The target is the response regulator Rcp1 from Gammaproteobacteria, or possibly a single domain of it. Its binding site is mostly helical and mixes nonpolar side chains with acidic and basic ones. The binder is a helical miniprotein of 72 residues.

Target sequence: MLNKDETILLIEDDRVDIMTVQRALQKNNISNPLLIARTGLEALDMLRGTNDVKKINPLPALTLLDLNLPKMSGFEFLQELRNDPELDSLRIIVLTSSNEPKDRAAAFEFEVDDYIVKPHSFDEFTRAIATILALWE

Starting binder: MTREERIRAIMRRIVARNGLRPRPGKEEDLLRLFKVIADEAGGTLDEAAIERVFDERPNDPTFQDGFDEFLQ

Modelled complex:
């Protein structure tokens, strides 16, 4: 269950996709704090409080992860996450443009909670966000 | 004309009326931004409604950041 005080972490590099998620959350009347990491390394620093980055505390109740990230792939991020006992229980939903069955299968091997292919329209994107939030009962 | 071609035409008219142009290599990103605006405005291609969202950009940091990255 996602309480209104709980943090959502979005790991996404693309400015338009970041904006789209932000506006889809607004459309769904979601006022939860949204933190944005543009690389997997930045996200790890935020989750660990390393490299002079303020640690997210409490940890995010929901993490939205794009697999297509610069420098550190989304899969490398997932590997780091699942190998860290403090972060292994984080709830991850992949939200990515990849519709490749191999990417979906690989993500689920890292025990992600869901895999959502980014919709093409804002209306569909808004509904996808609503669906994600409904899973948090 | 396809929906994308119509949005591109609207985008070009609005940007030109404001004395702006896409930054080099950013026209496709700018088009993606205008597609979000068009969809959010109800999905119907109402140029006046789209331009109103564009005109209000200084009051909306989400849009302003995107426009600053893609326009000059």
């Amino acid at each position: 269950m996602l309480n209104k005080d709980e943090t959502i972490l979005l790991i996404e590099d693309d400015r338009v996709d970041i904006m789209t998620v932000q506006r889809a959350l607004q459309k769904n009347n979601i006022s939860n704090p949204l933190l944005i990491a543009r690389t997997g390394l930045e996200a790890l620093d935020m989750l660990r409080g390393t490299n002079d980055v303020k640690k997210i505390n409490p940890l995010p109740a929901l993490t939205l992860l794009d697999l297509n990230l610069p420098k550190m792939s989304g899969f490398e991020f997932l590997q780091e996450l699942r190998n860290d006992p403090e972060l292994d229980s984080l709830r991850i939903i992949v939200l990515t443009s990849s519709n490749e069955p191999k990417d979906r299968a690989a993500a689920f091997e890292f025990e992600v909670d869901d895999y959502i292919v980014k919709p093409h329209s804002f209306d569909e994107f808004t509904r996808a966000i609503a669906t994600i939030l409904a899973l948090w009962e | 004309m396809t929906r994308e071609e119509r949005i591109r035409a609207i985008m070009r008219r609005i940007v030109a009326r404001n004395g702006l142009r896409p930054r080099p290599g950013k026209e496709e990103d700018l088009l993606r931004l205008f597609k979000v605006i068009a969809d959010e405005a109800g999905g119907t291609l109402d140029e006046a409604a789209i331009e109103r969202v564009f005109d209000e950009r200084p009051n909306d940091p989400t849009f302003q950041d995107g426009f600053d990255e893609f326009l000059q």

All structures and binding effects described here, however plausible, are computed predictions rather than measurements.

At the start, binder helix 2 lies across target Asp14, Val16, Asp17, Met19, Arg23 and Phe122, while helix 4 meets target Arg15, Val16, Met19 and Arg23. Each round mutates the best design so far, called the reference, and is judged against it. Mutations are carried forward only where stated.

Round 1 changes Leu33 to Phe and Gly66 to Trp, and the pair is predicted to be neutral. Phe33, in helix 2, rests on target Met19 as the leucine does, while Trp66, in helix 4, lies against target Arg15, which the glycine only grazes. The added bulk brings no evident net advantage.

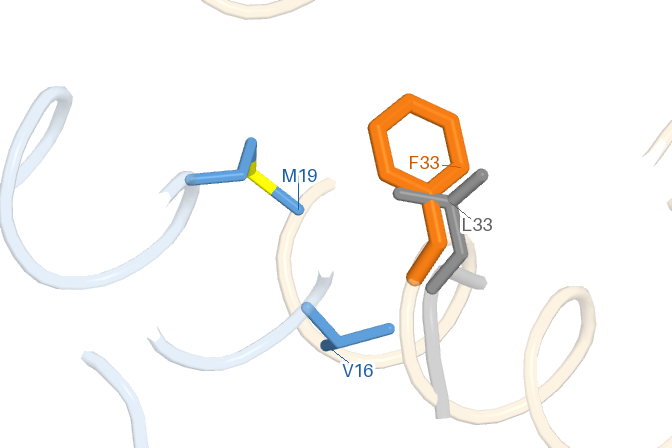
Leu33 to Phe beside target Val16 and Met19, with the old side chain in gray, the new one in orange and target residues in blue. In every panel, a dashed line is a polar contact in that particular model; the discussion ignores those that don't recur across predictions.

In round 2, Glu40 to Asn ranks lower. The glutamate, in helix 2, forms a salt bridge with target Arg23 and packs against both that arginine and Phe122. The variant cannot be placed reliably, but a shorter, uncharged amide is presumably a poorer partner for the arginine.

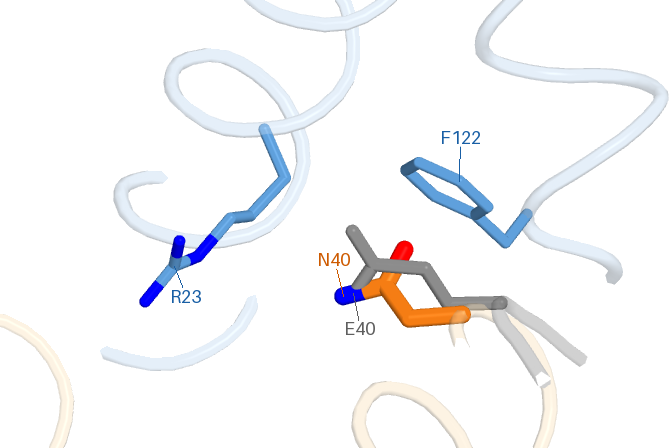
Glu40 to Asn, with target Arg23 and Phe122.

Round 3 tries Arg32 to Leu, and the modelled interaction gets much weaker. From helix 2, the arginine bridges target Asp14 and Asp17 while leaning on Val16. Leucine offers nonpolar surface but nothing to pair with the carboxylates, which may be why no dependable binding arrangement emerges.

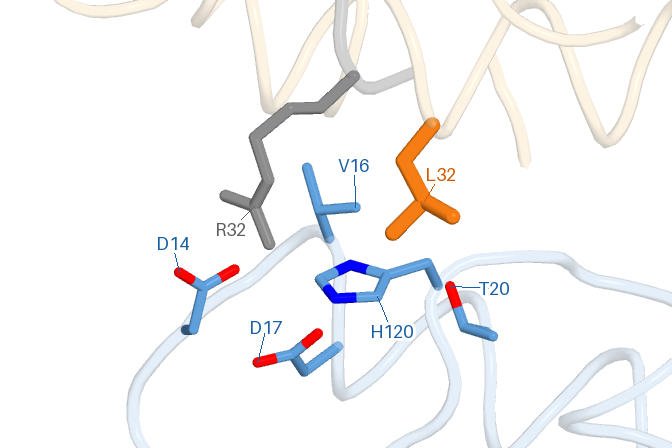
Arg32 to Leu, with target Asp14, Val16, Asp17, Thr20 and His120.

Ile7 to Val, in round 4, leaves the ranking about the same. Neither side chain at this helix 1 position keeps in contact with the target, and the binder appears to tolerate the smaller one.

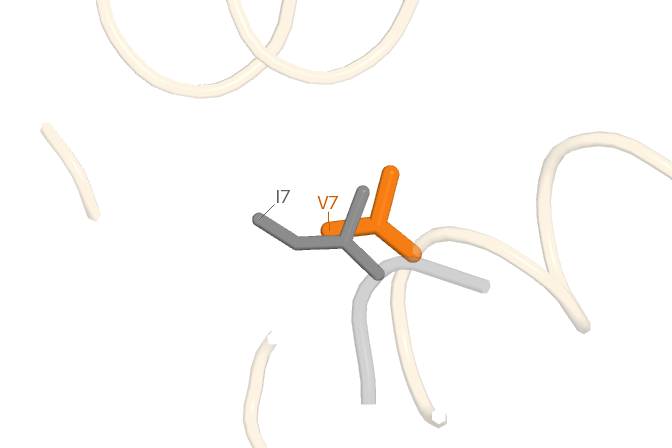
Ile7 to Val, with no target residue near enough to be drawn.

Round 5 combines Asp39 to Glu with Pro58 to Leu and ranks about level with the reference. Asp39, in helix 2, packs against target Phe122 and hydrogen-bonds to its backbone, whereas the longer glutamate only brushes Ser121, Phe122 and Asp123. Position 58, in helix 3, has no lasting contact in either form. Elsewhere, binder Val36 moves from target Met19 to Phe122, binder Glu40 gains a salt bridge to Lys27, and binder Asp60 loses its bridge to Arg23. These gains and losses may cancel.

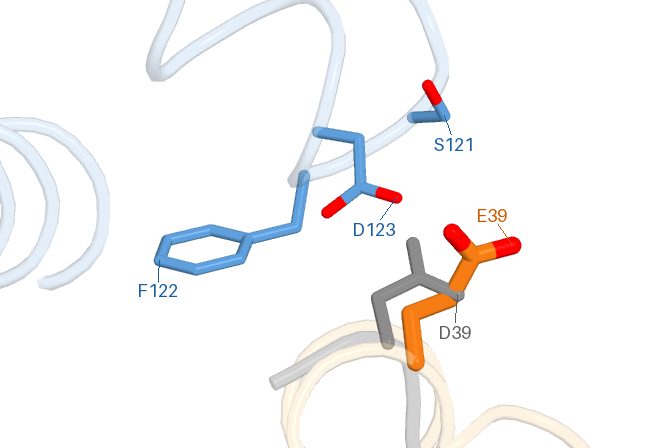
Asp39 to Glu, with target Ser121, Phe122 and Asp123.

In round 6, Arg32 to Leu together with Val36 to Lys is predicted to be strongly deleterious. The variant, whose placement is uncertain, lacks the partner for target Asp14 and Asp17 and carries a charge where valine meets target Met19. Since the mutation at 32 is very costly alone, the lysine's share cannot be judged.

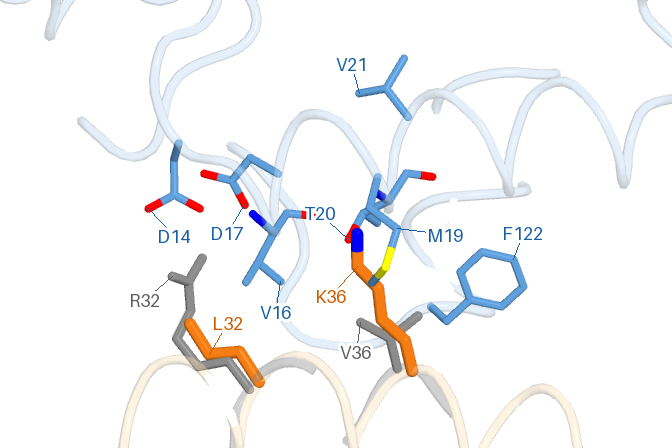
Arg32 to Leu and Val36 to Lys, laid onto the reference pose near target Asp14, Asp17, Met19 and Phe122.

Round 7 pairs Val36 to Leu with Asp39 to Lys and ranks far lower. There is no trustworthy model of the new contacts. Leucine may crowd the space beside target Met19, and the lysine side chain cannot accept a backbone hydrogen bond from Phe122 as aspartate can. Either mutation, or both, could be responsible.

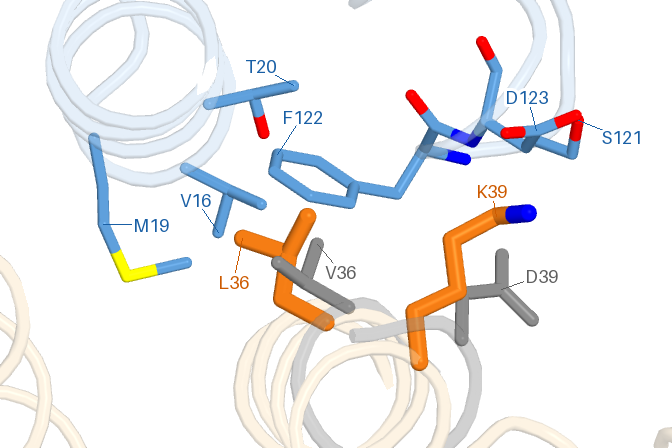
Val36 to Leu and Asp39 to Lys, laid onto the reference pose near target Met19, Thr20, Phe122 and Asp123.

With Arg6 to Gln and Phe70 to Leu in round 8, the modelled interaction gets stronger, and both mutations enter the reference. Position 6, in helix 1, makes no steady target contact before or after. In helix 4, Phe70 lies against target Arg15 and Val16, while the leucine only skims Val16. The contacts do not explain the gain, and neither mutation is tested alone.

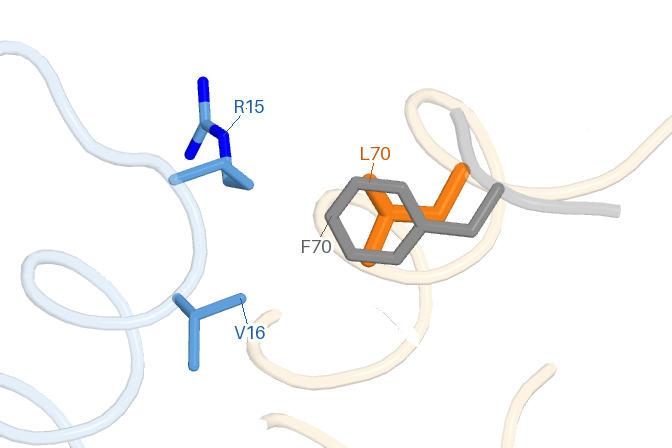
Phe70 to Leu, with target Arg15 and Val16.

Round 9 introduces Phe63 to Arg, which ranks lower. The phenyl ring, in helix 4, covers target Met19 and Arg23, but the arginine finds no stable partner. The binder shifts: its Leu33 reaches Val16 and its Phe67 reaches Met19, while its Asp60 parts from Arg23 and its Thr62 from Gln22. A positive charge probably suits neither the nonpolar methionine nor the target's own arginine.

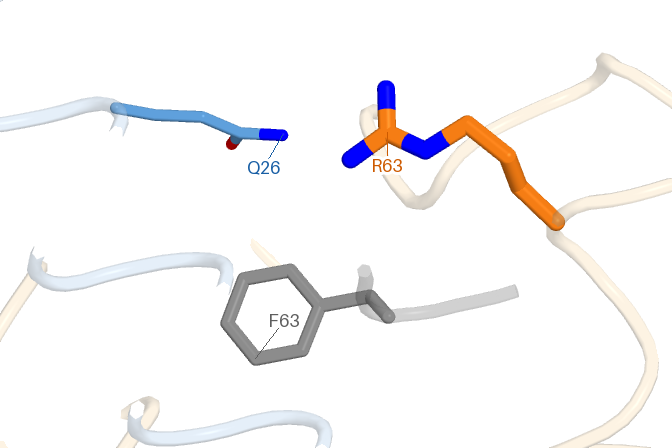
Phe63 to Arg near target Gln26, with the old binder laid onto the new pose.

Leu33 to Met and Gly66 to Trp, in round 10, are together predicted to be deleterious. Met33 keeps the contact with target Met19 and adds Val16. Trp66 spreads over target Arg15, Ile18 and Arg38, where glycine hardly reaches Arg15. These broader contacts do not account for the decline. Trp66 also appears in the neutral round 1, with a different partner and reference, so it cannot simply take the blame.

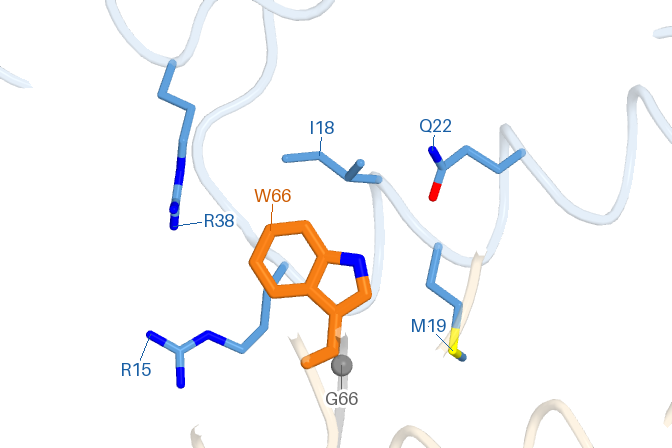
Gly66 to Trp, with target Arg15, Ile18, Met19, Gln22 and Arg38.

Round 11 changes Asp29 to Gly and Leu33 to Gln, and the design ranks far lower. Asp29 sits near the like charge of target Asp14, so its removal might seem helpful. However, glycine can destabilize helix 2, and glutamine puts a polar group where leucine meets target Met19. Either cost could outweigh the relief, though the variant's position is too uncertain to tell.

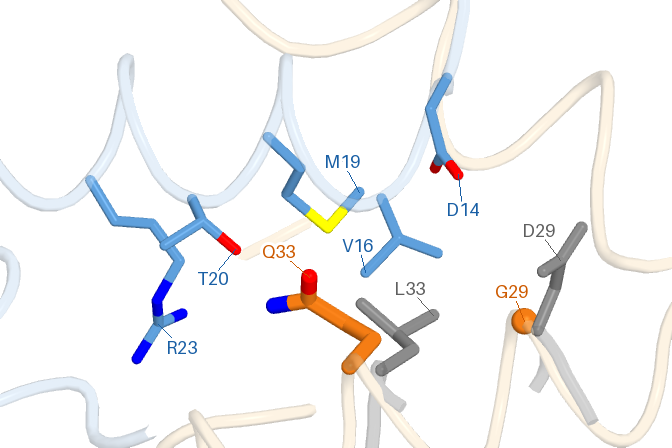
Asp29 to Gly and Leu33 to Gln, with target Asp14, Val16, Met19, Thr20 and Arg23.

In round 12, Asp60 to Tyr with Phe63 to Leu makes the modelled interaction much weaker. The loop residue Asp60 forms a salt bridge with target Arg23, and binder Phe63 rests on that same arginine and on Met19. No reliable complex is found for the variant. Removing the charge and shrinking the nonpolar surface together plausibly leaves this patch poorly matched.

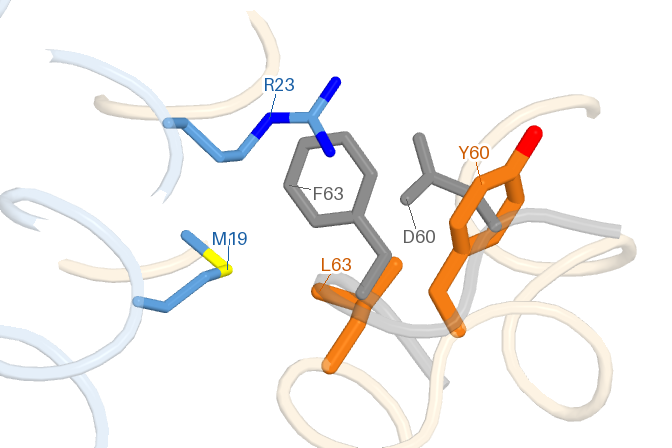
Asp60 to Tyr and Phe63 to Leu, with target Met19 and Arg23.

Arg32 to Val, in round 13, is predicted to be strongly deleterious. Like leucine, valine cannot replace the salt bridges to target Asp14 and Asp17, and the binder again lacks a convincing placement. Valine's low preference for helices may add to the cost.

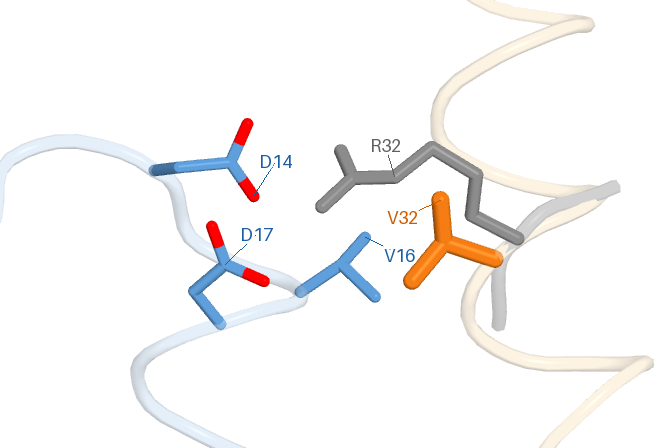
Arg32 to Val, laid onto the reference pose beside target Asp14, Val16 and Asp17.

Round 14 tests Thr62 to Ile, and the modelled interaction is essentially unchanged. In the reference, this helix 4 threonine touches target Gln22, and isoleucine extends the contact to Met19 and Arg23. The position seems to accept either a polar or a nonpolar branched side chain.

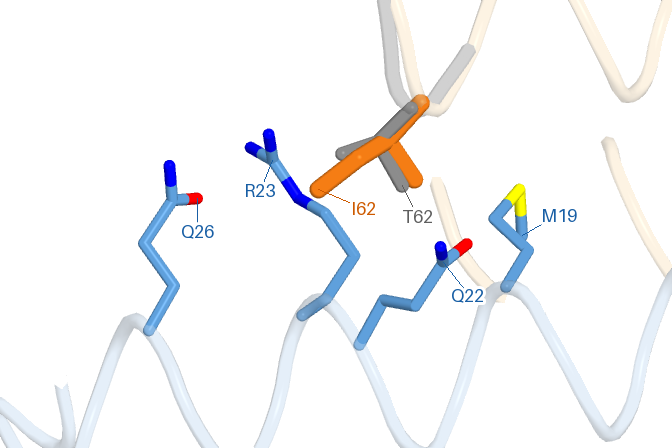
Thr62 to Ile, with target Met19, Gln22, Arg23 and Gln26.

In round 15, Arg32 to Ala ranks far lower, again without a well-defined complex. Alanine is small and favors helices, so crowding or helix strain is an unlikely common cause of the losses at this position. What leucine, valine and alanine share is the lack of a long, positive side chain for target Asp14 and Asp17.

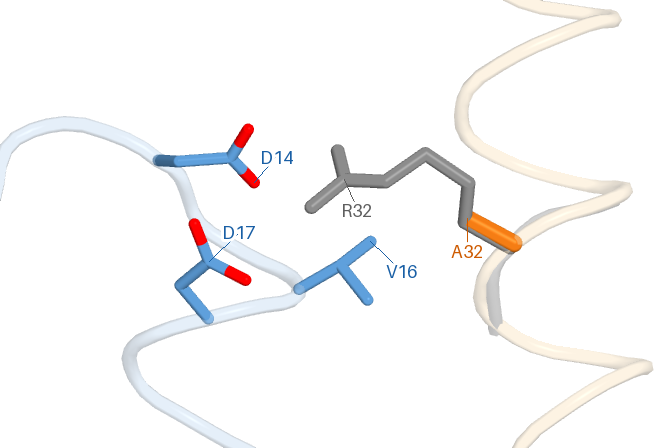
Arg32 to Ala, with target Asp14, Val16 and Asp17.

Round 16 makes the mutation Arg57 to Met, which ranks far higher and becomes the reference. The arginine, in helix 3, has no steady target contact, and the methionine only grazes target Met19. More happens nearby: binder Glu56 replaces Asp60 in a salt bridge with target Arg23, binder Glu40 gains a bridge to Lys27, and binder Leu33 meets Val16. Removing a positive charge may let the binder's acidic groups settle against this basic part of the target, making the benefit largely indirect.

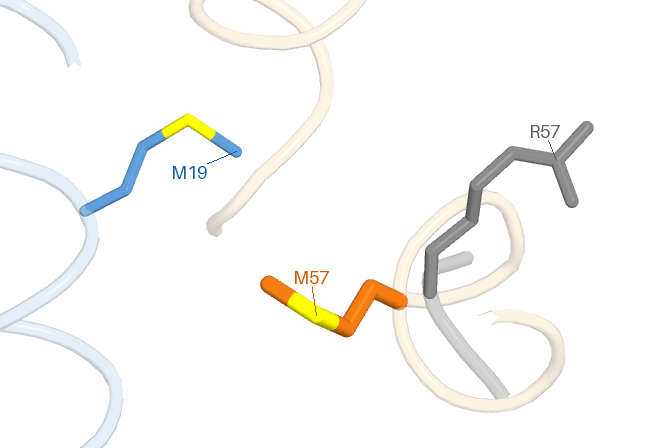
Arg57 to Met near target Met19, with the old binder laid onto the new pose.

Glu40 to Asp and Thr44 to Asn, in round 17, are predicted to be neutral as a pair. The shorter aspartate keeps the salt bridges to target Arg23 and Lys27 and the contact with Phe122, while its packing moves from Arg23 to Lys27. Loop position 44 stays out of steady contact, and binder Leu33 loses touch with target Val16. Set beside the asparagine of round 2, this suggests that charge matters more than length at position 40.

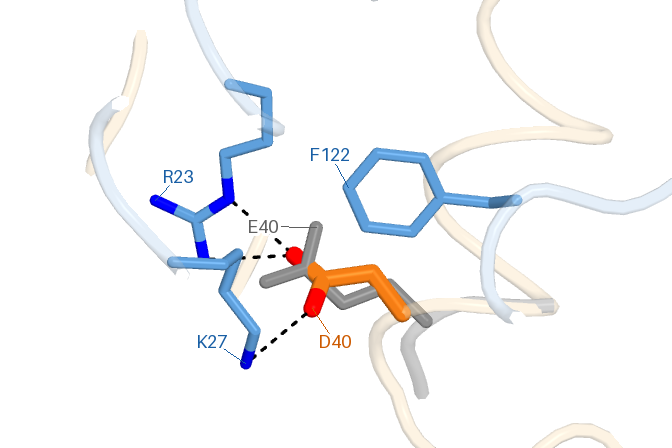
Glu40 to Asp, with target Arg23, Lys27 and Phe122.

Round 18 joins Glu40 to Asp with Pro58 to Tyr, a combination that is predicted to be beneficial and is carried forward. Asp40 makes the same contacts as in round 17, and binder Met57 now lies against target Arg23. Neither proline nor tyrosine at 58 holds a target contact. Replacing the proline may let helix 3 adjust and bring its neighbor into place, but neither mutation is tested alone.

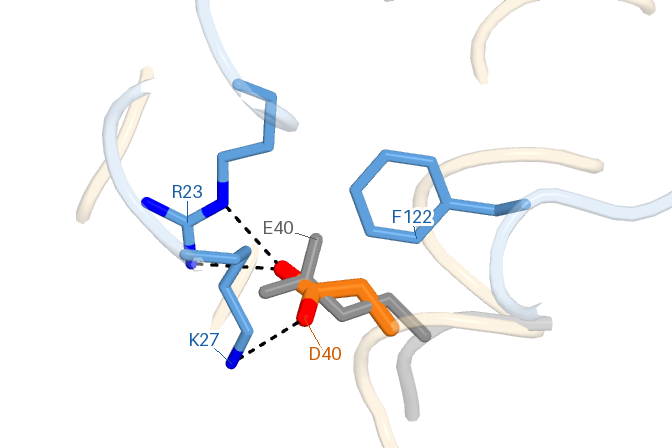
Glu40 to Asp beside target Arg23, Lys27 and Phe122.

The design from round 18 is the best overall. It carries Arg6 to Gln, Glu40 to Asp, Arg57 to Met, Pro58 to Tyr and Phe70 to Leu, ranks far higher than the start, and has a confidently predicted interface.

Final binder: MTREEQIRAIMRRIVARNGLRPRPGKEEDLLRLFKVIADDAGGTLDEAAIERVFDEMYNDPTFQDGFDELLQ

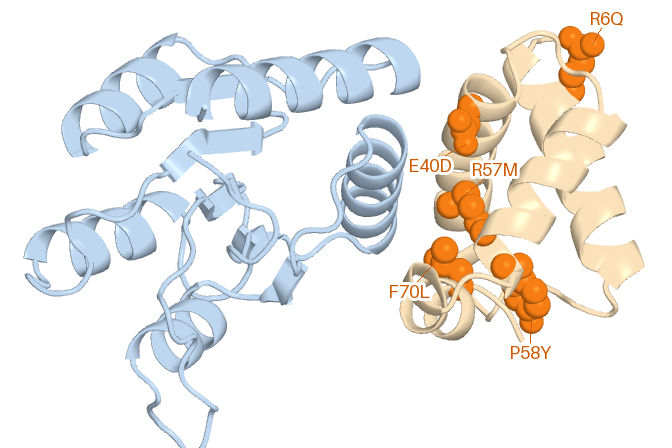
The final complex, with the target in pale blue, the binder in pale orange and side chains that differ from the start as orange spheres.

Against this target, the predictions favor a nonpolar center flanked by matched charges. On the acidic side, they call for arginine at binder position 32 to pair with target Asp14 and Asp17. On the basic side, they favor a carboxylate at 40 for target Arg23 and Lys27, and methionine over arginine at 57. Binder Glu56 adds a salt bridge to Arg23 and binder Glu69 pairs with Arg15 and Arg38, although neither is probed by mutation.

In the center, binder Leu33, Phe63 and Phe67 surround target Met19, with the ring at 63 also covering Gln22, Arg23 and Gln26. Target Phe122 is met by the small nonpolar Val36 and by Asp39, which bonds to its backbone, while binder Asp60 hydrogen-bonds to target Gln26. Binder positions 7 and 62 tolerate the modest changes tried.

The predictions argue against removing the charge at 32 or 40 and against placing a positive charge at 63. Less certainly, because these mutations come in pairs, they disfavor glycine at 29 with a polar residue at 33, a larger residue at 36 with lysine at 39, and the joint loss of Asp60 and Phe63. Added contact, as at 62 or 66, is not in itself a sign of stronger predicted binding.